# An antibody Fv against ribosomal protein uL29

Picture a phenylalanine standing out from a helix, with an arginine about one turn away on either side. That ring marked our site on large ribosomal subunit protein uL29 from Pseudomonadota. Every structure and outcome here was computed, with predicted complexes assessed where the partners meet, and nothing was measured.

The target: MKASDLREKAVAELEQELVALRKEQFNLRMQMGSGQGVRPHLFNEARKNIARVKTVIAEKQQASKAS

The starting Fv: VH: QVQLVQSGAEVKKPGSSVKVSCKASGGNFAEPHIAYSWVRQAPGQGLEWMGGIVPSNGIINYAQKFQGRVTITADESTSTAYMELSSLRSEDTAVYYCARLVFLNRFDVWGQGTTVTVSS VL: DIQMTQSPSSVSTSVGDRVTITCRASQDISDELAWYQQKPGKAPKLLIYDATKLYSGVPSRFSGSGSGTDFTLTISTLQPEDFATYYCQQVLSPPFTFGGGTKVDIK

A model of the two together, with the target as the first chain:
Amino acid sequence: MKASDLREKAVAELEQELVALRKEQFNLRMQMGSGQGVRPHLFNEARKNIARVKTVIAEKQQASKAS
Amino acid sequence: QVQLVQSGAEVKKPGSSVKVSCKASGGNFAEPHIAYSWVRQAPGQGLEWMGGIVPSNGIINYAQKFQGRVTITADESTSTAYMELSSLRSEDTAVYYCARLVFLNRFDVWGQGTTVTVSS
Amino acid sequence: DIQMTQSPSSVSTSVGDRVTITCRASQDISDELAWYQQKPGKAPKLLIYDATKLYSGVPSRFSGSGSGTDFTLTISTLQPEDFATYYCQQVLSPPFTFGGGTKVDIK
């Protein structure tokens, strides 16, 4: 998931992406804790993607307030 | 609004078991990406996470300290989570809370607590 | 298991004071930290989630900061209703461990 692709999306779409990513992270978190085999890089990828989406949302909201 | 209502106080003898219930009202008990956890607090002590269950898929996590003594279950038809602690000792005297974990990484709703007293 | 070390264990303070409570994780937990307030005989109440975000209905005098391993809860101007015990909790992975608590007392 690239930041440039995210910047093409509206804030409302990015908020929905964030919800989907958080739900994915929740599933991986609970599976890992139960001893089910979850590869650590999948959990870390989810964390990174959440951070990217949050960053792009903040950039867009700051730009809209600069009026 | 989700509310968690727990079963009443219990007085138990050492070596017995206790089963505490936590009924969720306001819907969405078996929604994906929601978990129900149990947290206890001995008198004058801090909070201790015991375990939790994801009702939608049955995934259960236990803290290692309680592994083998605690059993956490969920009944979707009654929107109720349960925690059973066996081989009770005086050190298990505590208030037992249930709390809802949502995918937004927070325990946003807590039950009122159930006091369990273990005495001879 | 991720250990959460909270300090101080207690603080005696006055209404109007600034109170700072710290929490340290034994490993990197990113921003996966929550702060709770608990009054005697009551269930904990969520104050801060994601290390810095104020939960709905929580007064703005509460703030959280930090990421990684070091986190801070600040009460900017202590009010009478803020005398309570405060807990941090990591929510990165089960077991979702708590800090030992900080009791904020009058005086």
């Amino acid at each position: 998931m690239k930041a440039s692709d995210l910047r093409e999306k509206a804030v409302a779409e990015l908020e929905q992406e964030l919800v989907a990513l958080r739900k994915e992270q929740f599933n991986l978190r609970m599976q890992m804790g139960s001893g089910q085999g979850v590869r650590p890089h999948l959990f870390n990828e989810a964390r990174k993607n959440i951070a990217r989406v949050k960053t792009v949302i903040a950039e867009k909201q700051q730009a809209s307030k600069a009026s | 609004q989700v509310q968690l209502v727990q079963s009443g106080a219990e007085v138990k003898k050492p070596g017995s078991s206790v089963k505490v219930s936590c009924k969720a009202s306001g819907g969405n008990f078996a929604e994906p990406h929601i978990a129900y956890s149990w947290v206890r607090q001995a008198p004058g002590q801090g909070l201790e996470w015991m375990g939790g269950i994801v009702p939608s898929n049955g995934i259960i996590n236990y803290a290692q300290k309680f592994q083998g003594r605690v059993t956490i279950t969920a009944d979707e038809s009654t929107s109720t989570a349960y925690m059973e602690l066996s081989s009770l000792r005086s050190e298990d005297t505590a208030v037992y809370y249930c709390a809802r974990l949502v995918f937004l990484n927070r325990f946003d709703v807590w039950g009122q607590g159930t006091t369990v007293t273990v005495s001879s | 298991d991720i250990q959460m070390t909270q300090s101080p264990s207690s603080v005696s303070t006055s209404v109007g004071d600034r109170v700072t409570i710290t929490c340290r994780a034994s490993q990197d937990i990113s921003d996966e930290l929550a702060w709770y307030q608990q009054k005697p005989g009551k269930a904990p109440k969520l104050l801060i989630y994601d290390a810095t975000k104020l939960y709905s209905g929580v007064p703005s005098r509460f703030s959280g900061s930090g990421s990684g391993t070091d986190f801070t809860l600040t009460i900017s101007t202590l009010q009478p209703e803020d005398f309570a015990t405060y807990y941090c909790q990591q929510v990165l992975s089960p077991p979702f461990t708590f800090g030992g608590g900080t009791k904020v007392d009058i005086k």

I'll mark heavy-chain residues H: and light-chain residues L:, numbered sequentially along each chain. Residues without a prefix are the target's, such as our phenylalanine, Phe26. Each step was built on, and compared with, the best design so far, which I'll call the reference.

## CDR-H3 and CDR-L2 at the Phe26 helix

Step 1 combined H:Phe103Arg with L:Asp50Gly, and the predicted effect on binding, judged against the reference, was a large reduction. H:Phe103 had lain against Val19, Arg22, Lys23 and Phe26, while L:Asp50 formed a salt bridge with Arg22. The variant could not be placed reliably. Adding positive charge beside basic residues and removing an acid could both have hurt.

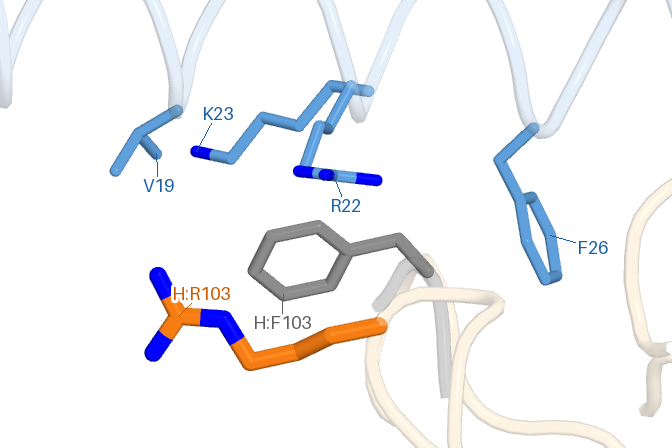
H:Phe103Arg beside Val19, Arg22, Lys23 and Phe26, with the old side chain gray, the new one orange and target residues blue. Dashes in these pictures mark polar contacts in a single prediction; the text counts only contacts that most of the models share.

With H:Leu101Gly and L:Asp50Gly, in step 2, the design likely ranked far below the reference as a binder. Again no trustworthy arrangement emerged. Glycine could replace neither the leucine's contact with Phe26 nor the salt bridge, and we can't divide the blame.

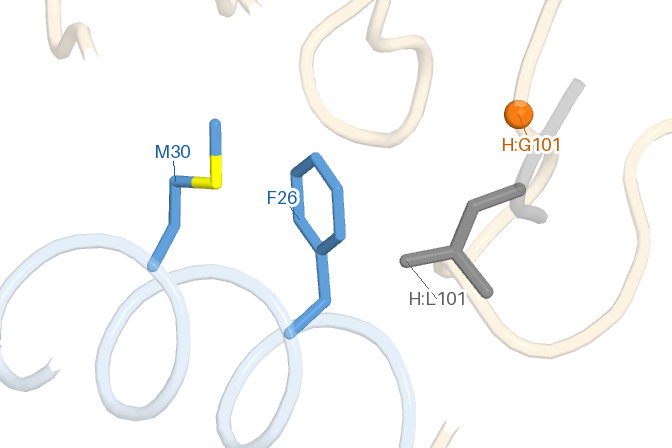
H:Leu101Gly beside Phe26 and Met30.

## CDR-L3 and CDR-H2 near the helix end

Upon L:Pro94Asp, in step 3, the complex was predicted to form less readily. The proline had rested on Gly33, and the aspartate variant had no dependable placement. A carboxylate may be costly to shield from water in such close quarters.

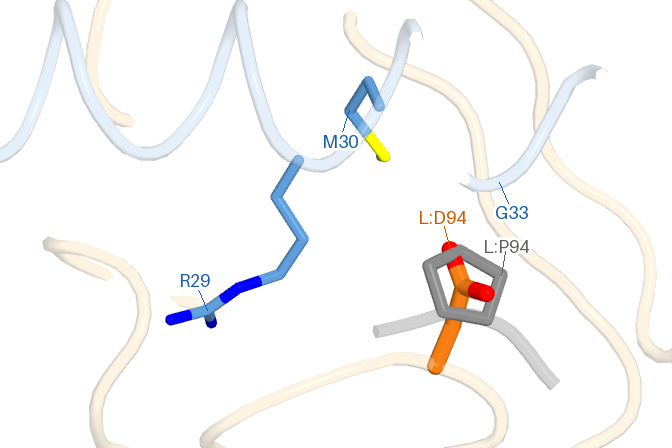
L:Pro94Asp beside Arg29, Met30 and Gly33.

In step 4, the computed effect of H:Asn61Thr was a reduction in binding. The asparagine had hydrogen-bonded to the backbone of Met30 and Ser34. Threonine kept the Met30 bond and still touched Gly33 and Ser34, but lost the Ser34 bond, presumably lacking the amide's reach.

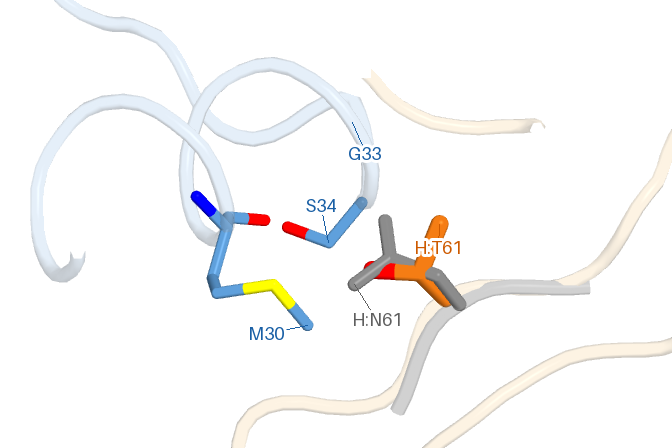
H:Asn61Thr beside Met30, Gly33 and Ser34.

With L:Ser93Leu, in step 5, the design likely ranked above the reference as a binder, and it replaced it. Serine had only grazed Arg29, whereas leucine settled against Arg29, Met32 and Phe43, a plausible home for a larger hydrophobic group. Arg47 also gained a hydrogen bond from L:Ser30 and contact with L:Leu92.

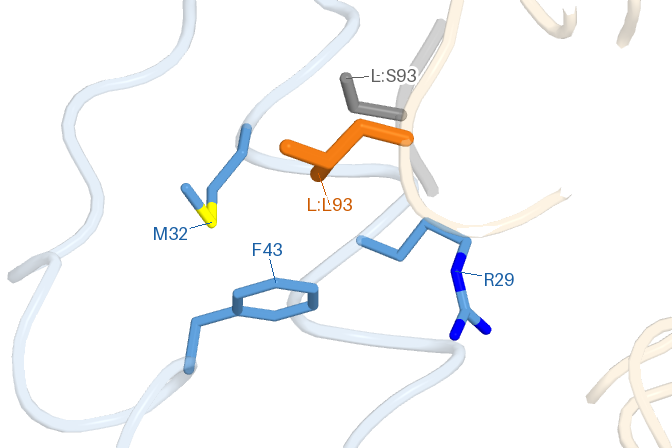
L:Ser93Leu beside Arg29, Met32 and Phe43.

## Around Arg22 and Lys23

Upon H:Ile34Arg and L:Asp50Lys, in step 6, the modelled complex formed less readily. Both isoleucine and arginine at H:34 hardly reached Phe26, but the lysine turned a salt bridge into like charges meeting at Arg22. H:Ala35 also left Phe26, and L:Ser30 lost its bond to Arg47. Repulsion is a reasonable suspect, though neither change was tested alone.

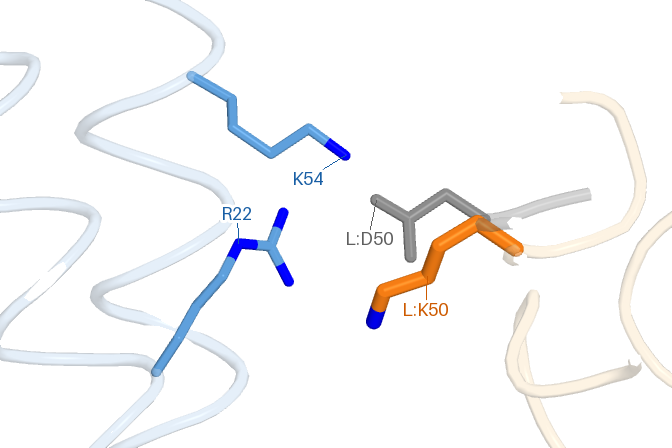
L:Asp50Lys beside Arg22 and Lys54.

In step 7, the predicted effect of H:Phe103Asp on binding was a large reduction, and the Fv found no convincing placement. You might expect an acid to suit Arg22 and Lys23. But the ring had probably been covering their hydrocarbon stems, along with Val19 and Phe26, which aspartate cannot do.

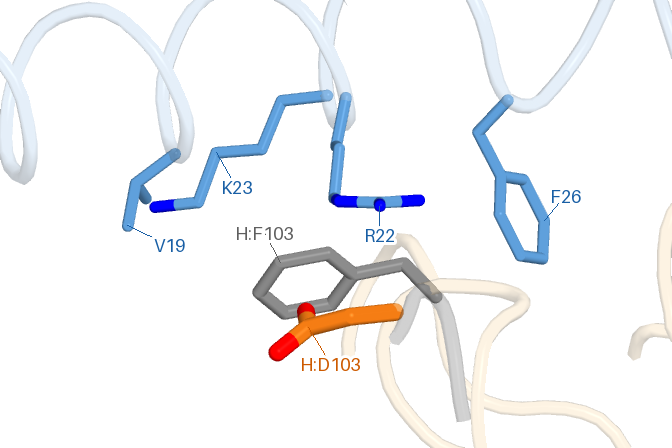
H:Phe103Asp beside Val19, Arg22, Lys23 and Phe26.

With H:Phe103Tyr, in step 8, the design likely ranked alongside the reference as a binder, so we kept the phenylalanine. Tyrosine met the same target residues, suggesting that the ring mattered and the hydroxyl was simply tolerated.

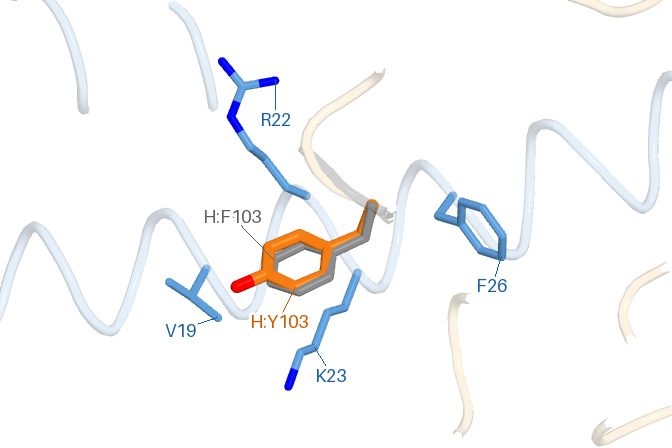
H:Phe103Tyr beside Val19, Arg22, Lys23 and Phe26.

## The loops around Arg29 and Arg47

Upon L:Ser30Asp, in step 9, the complex was predicted to form more readily, and this became the reference. A hydrogen bond to Arg47 turned into a salt bridge. Here the acid replaced a small polar residue already facing the arginine, so it likely added attraction without sacrificing a hydrophobic contact.

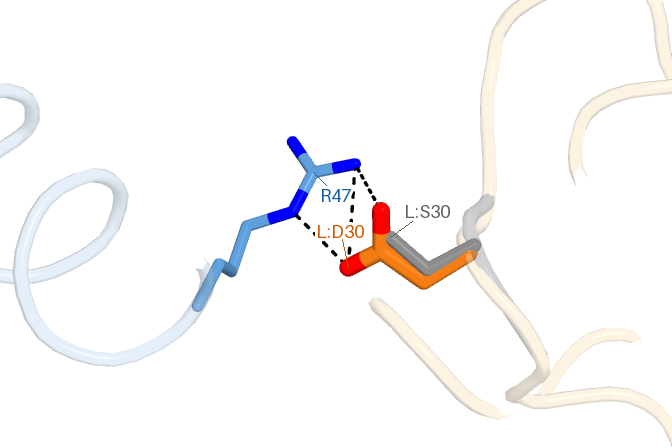
L:Ser30Asp beside Arg47.

In step 10, the computed effect of L:Pro94Leu on binding was neutral, and it was not adopted. Proline had touched Arg29 and Gly33, and leucine kept only Arg29. The L:Glu32 salt bridge and L:Val91 backbone bond to Arg29 also went, as did the contact of L:Phe96 with Met30. The contacts don't explain why those losses cost so little.

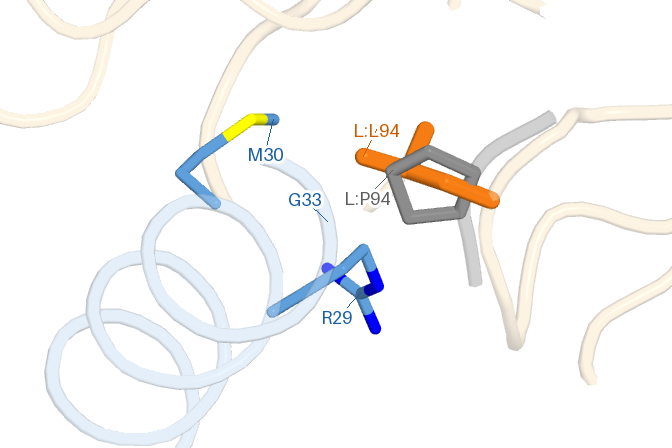
L:Pro94Leu beside Arg29, Met30 and Gly33.

With H:Leu101Phe, in step 11, the design likely ranked level with the reference, which stayed. The ring extended the leucine's contact with Phe26 to Arg29 and Met30, yet touching more brought no predicted advantage.

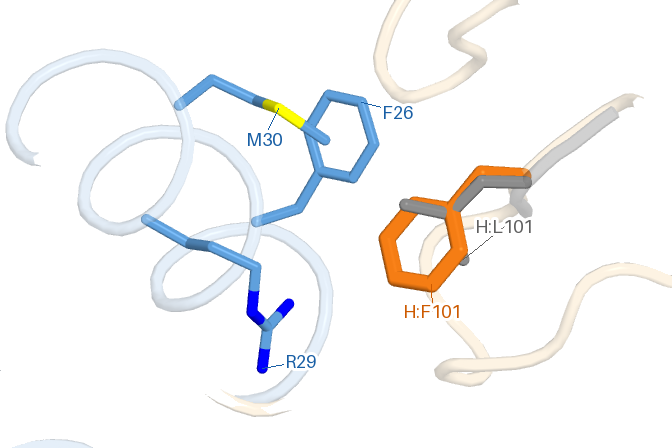
H:Leu101Phe beside Phe26, Arg29 and Met30.

Upon H:Asn105Thr and L:Asp50Trp, in step 12, the modelled complex formed far less readily. Threonine preserved the hydrogen bond to Arg29, while tryptophan leaned on Arg22 in place of the salt bridge. Backbone bonds from L:Asp28 to Arg47 and L:Val91 to Arg29 vanished. Lost charge pairing and added bulk may have been responsible, but the threonine can't be cleared.

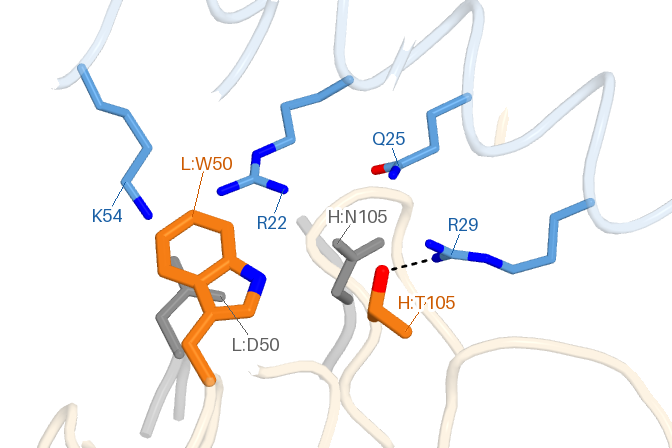
H:Asn105Thr and L:Asp50Trp beside Arg22, Gln25, Arg29 and Lys54.

Step 13 paired H:Leu101Phe with L:Glu32Tyr. The predicted effect on binding was an improvement, and both were carried forward. The phenylalanine covered Phe26 and Met30. Tyrosine gave up the glutamate's salt bridge with Arg29, but hydrogen-bonded to Gln25 and lay against Gln25 and Arg47, while L:Pro94 left Gly33. Since H:Leu101Phe alone had been neutral, the tyrosine probably made the difference, by itself or with that partner.

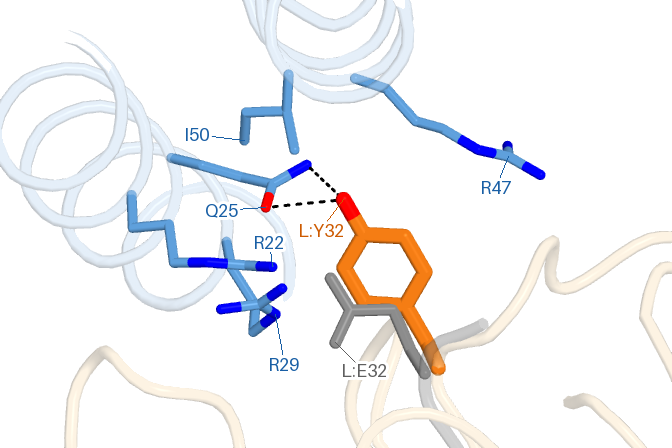
L:Glu32Tyr beside Arg22, Gln25, Arg29, Arg47 and Ile50.

With H:Ala35Ser and L:Tyr32Trp, in step 14, the design likely ranked far below the reference as a binder. Serine touched Phe26 as alanine had. Tryptophan met Gln25, Arg29 and Ile50, but lost the Gln25 hydrogen bond and the Arg47 contact. Although L:Pro94 regained Gly33, Arg29 lost the L:Leu92 backbone bond and its contact with L:Phe96. The larger ring may have disturbed CDR-L3, and a hydroxyl beside Phe26 may also have cost something.

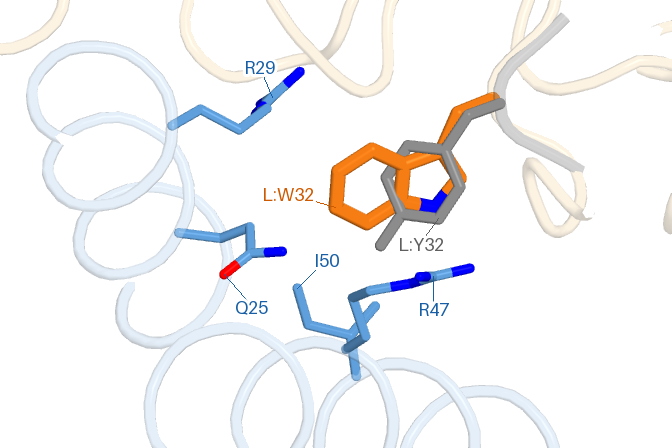
L:Tyr32Trp beside Gln25, Arg29, Arg47 and Ile50.

## The edges of the site

Upon H:His33Glu and H:Ile59Phe, in step 15, the complex was predicted to form about as readily, and neither was kept. Glutamate retained the histidine's contacts with Lys23 and Phe26 and its bond to Asn27, against which it now also rested. Phenylalanine reached beyond Met30 to Gln31, Ser34 and Gln36, while H:Asn61 no longer nestled against Ser34. Gains and losses may have cancelled.

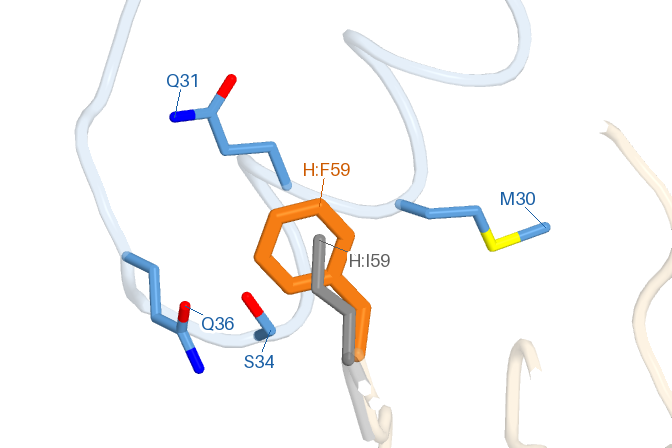
H:Ile59Phe beside Met30, Gln31, Ser34 and Gln36.

In step 16, the computed effect of L:Leu93Met on binding was neutral, so leucine stayed. By then leucine rested only on Phe43, and methionine merely brushed Phe43 and Arg29. Snug contact at this position was apparently not the whole explanation for step 5.

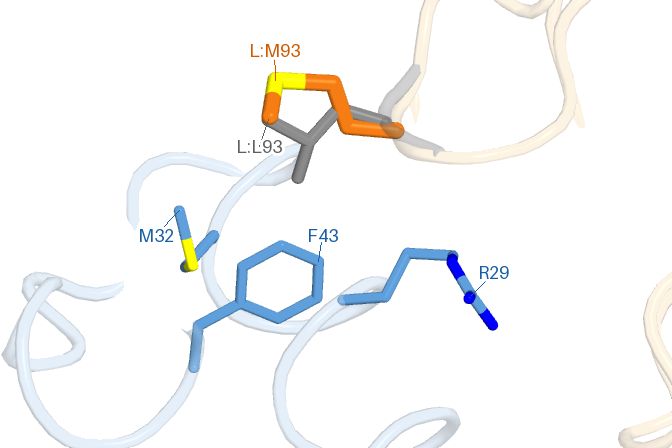
L:Leu93Met beside Arg29, Met32 and Phe43.

With H:Leu104Ser, L:Tyr55Phe and L:Pro94Leu, in step 17, the design likely ranked above the reference as a binder, and all were kept. H:104 scarcely reached Arg22 before or after, L:55 had no consistent target contact, and L:94 stayed against Arg29, while L:Phe96 lost Met30. These contacts don't account for the gain, and no single change can claim it.

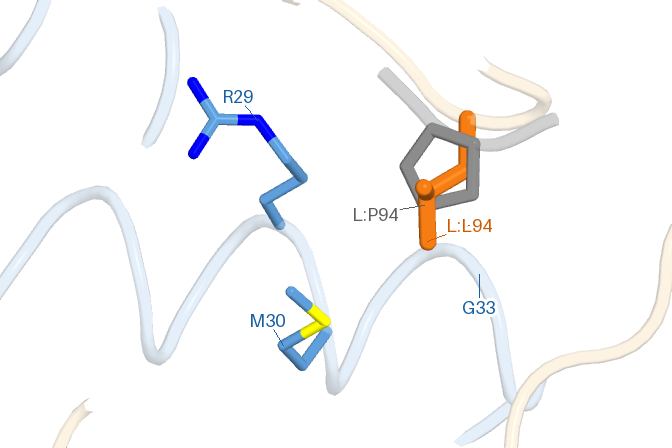
L:Pro94Leu beside Arg29, Met30 and Gly33.

## What uL29 asks of a binder

That design was the best overall, with a confidently modelled interface and predicted binding far better than the start. It carried H:Leu101Phe, H:Leu104Ser, L:Ser30Asp, L:Glu32Tyr, L:Tyr55Phe, L:Ser93Leu and L:Pro94Leu.

The final Fv: VH: QVQLVQSGAEVKKPGSSVKVSCKASGGNFAEPHIAYSWVRQAPGQGLEWMGGIVPSNGIINYAQKFQGRVTITADESTSTAYMELSSLRSEDTAVYYCARFVFSNRFDVWGQGTTVTVSS VL: DIQMTQSPSSVSTSVGDRVTITCRASQDIDDYLAWYQQKPGKAPKLLIYDATKLFSGVPSRFSGSGSGTDFTLTISTLQPEDFATYYCQQVLLLPFTFGGGTKVDIK

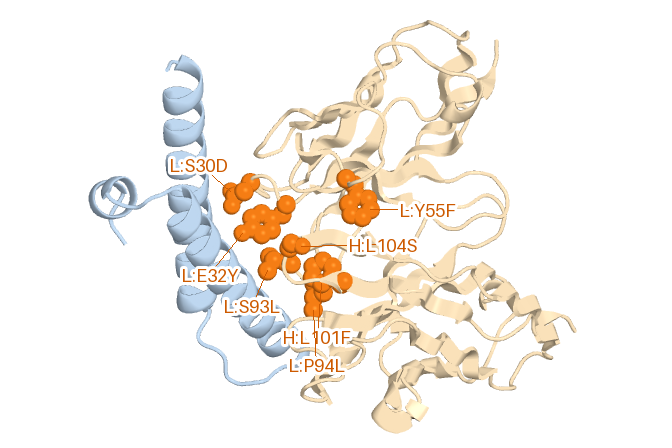
The whole final complex, with the target pale blue, the binder pale orange and side chains that differ from the start as orange spheres.

So what did the predictions favor? Around Phe26 and Met30, they favored hydrophobic cover: an aromatic ring at H:103, and leucine or phenylalanine at H:101. They favored leucine or methionine at L:93 near Phe43, tyrosine at L:32 to bond with Gln25, and asparagine at H:61 for the target's backbone.

Around that core, the best design paired acids with basic residues: L:Asp30 with Arg47, L:Asp31 with Lys54, and L:Asp50 with Arg22 and Lys54. Arg29 was held by H:Asn105 and the backbone of L:Val91 and L:Leu92.

The predictions argued against charge at H:103 and aspartate at L:94. Every design that replaced L:Asp50 fared worse, as did those with glycine at H:101 or tryptophan at L:32, though each carried another change too. On this target, they favored acids that met a basic side chain while leaving the hydrophobic cover intact.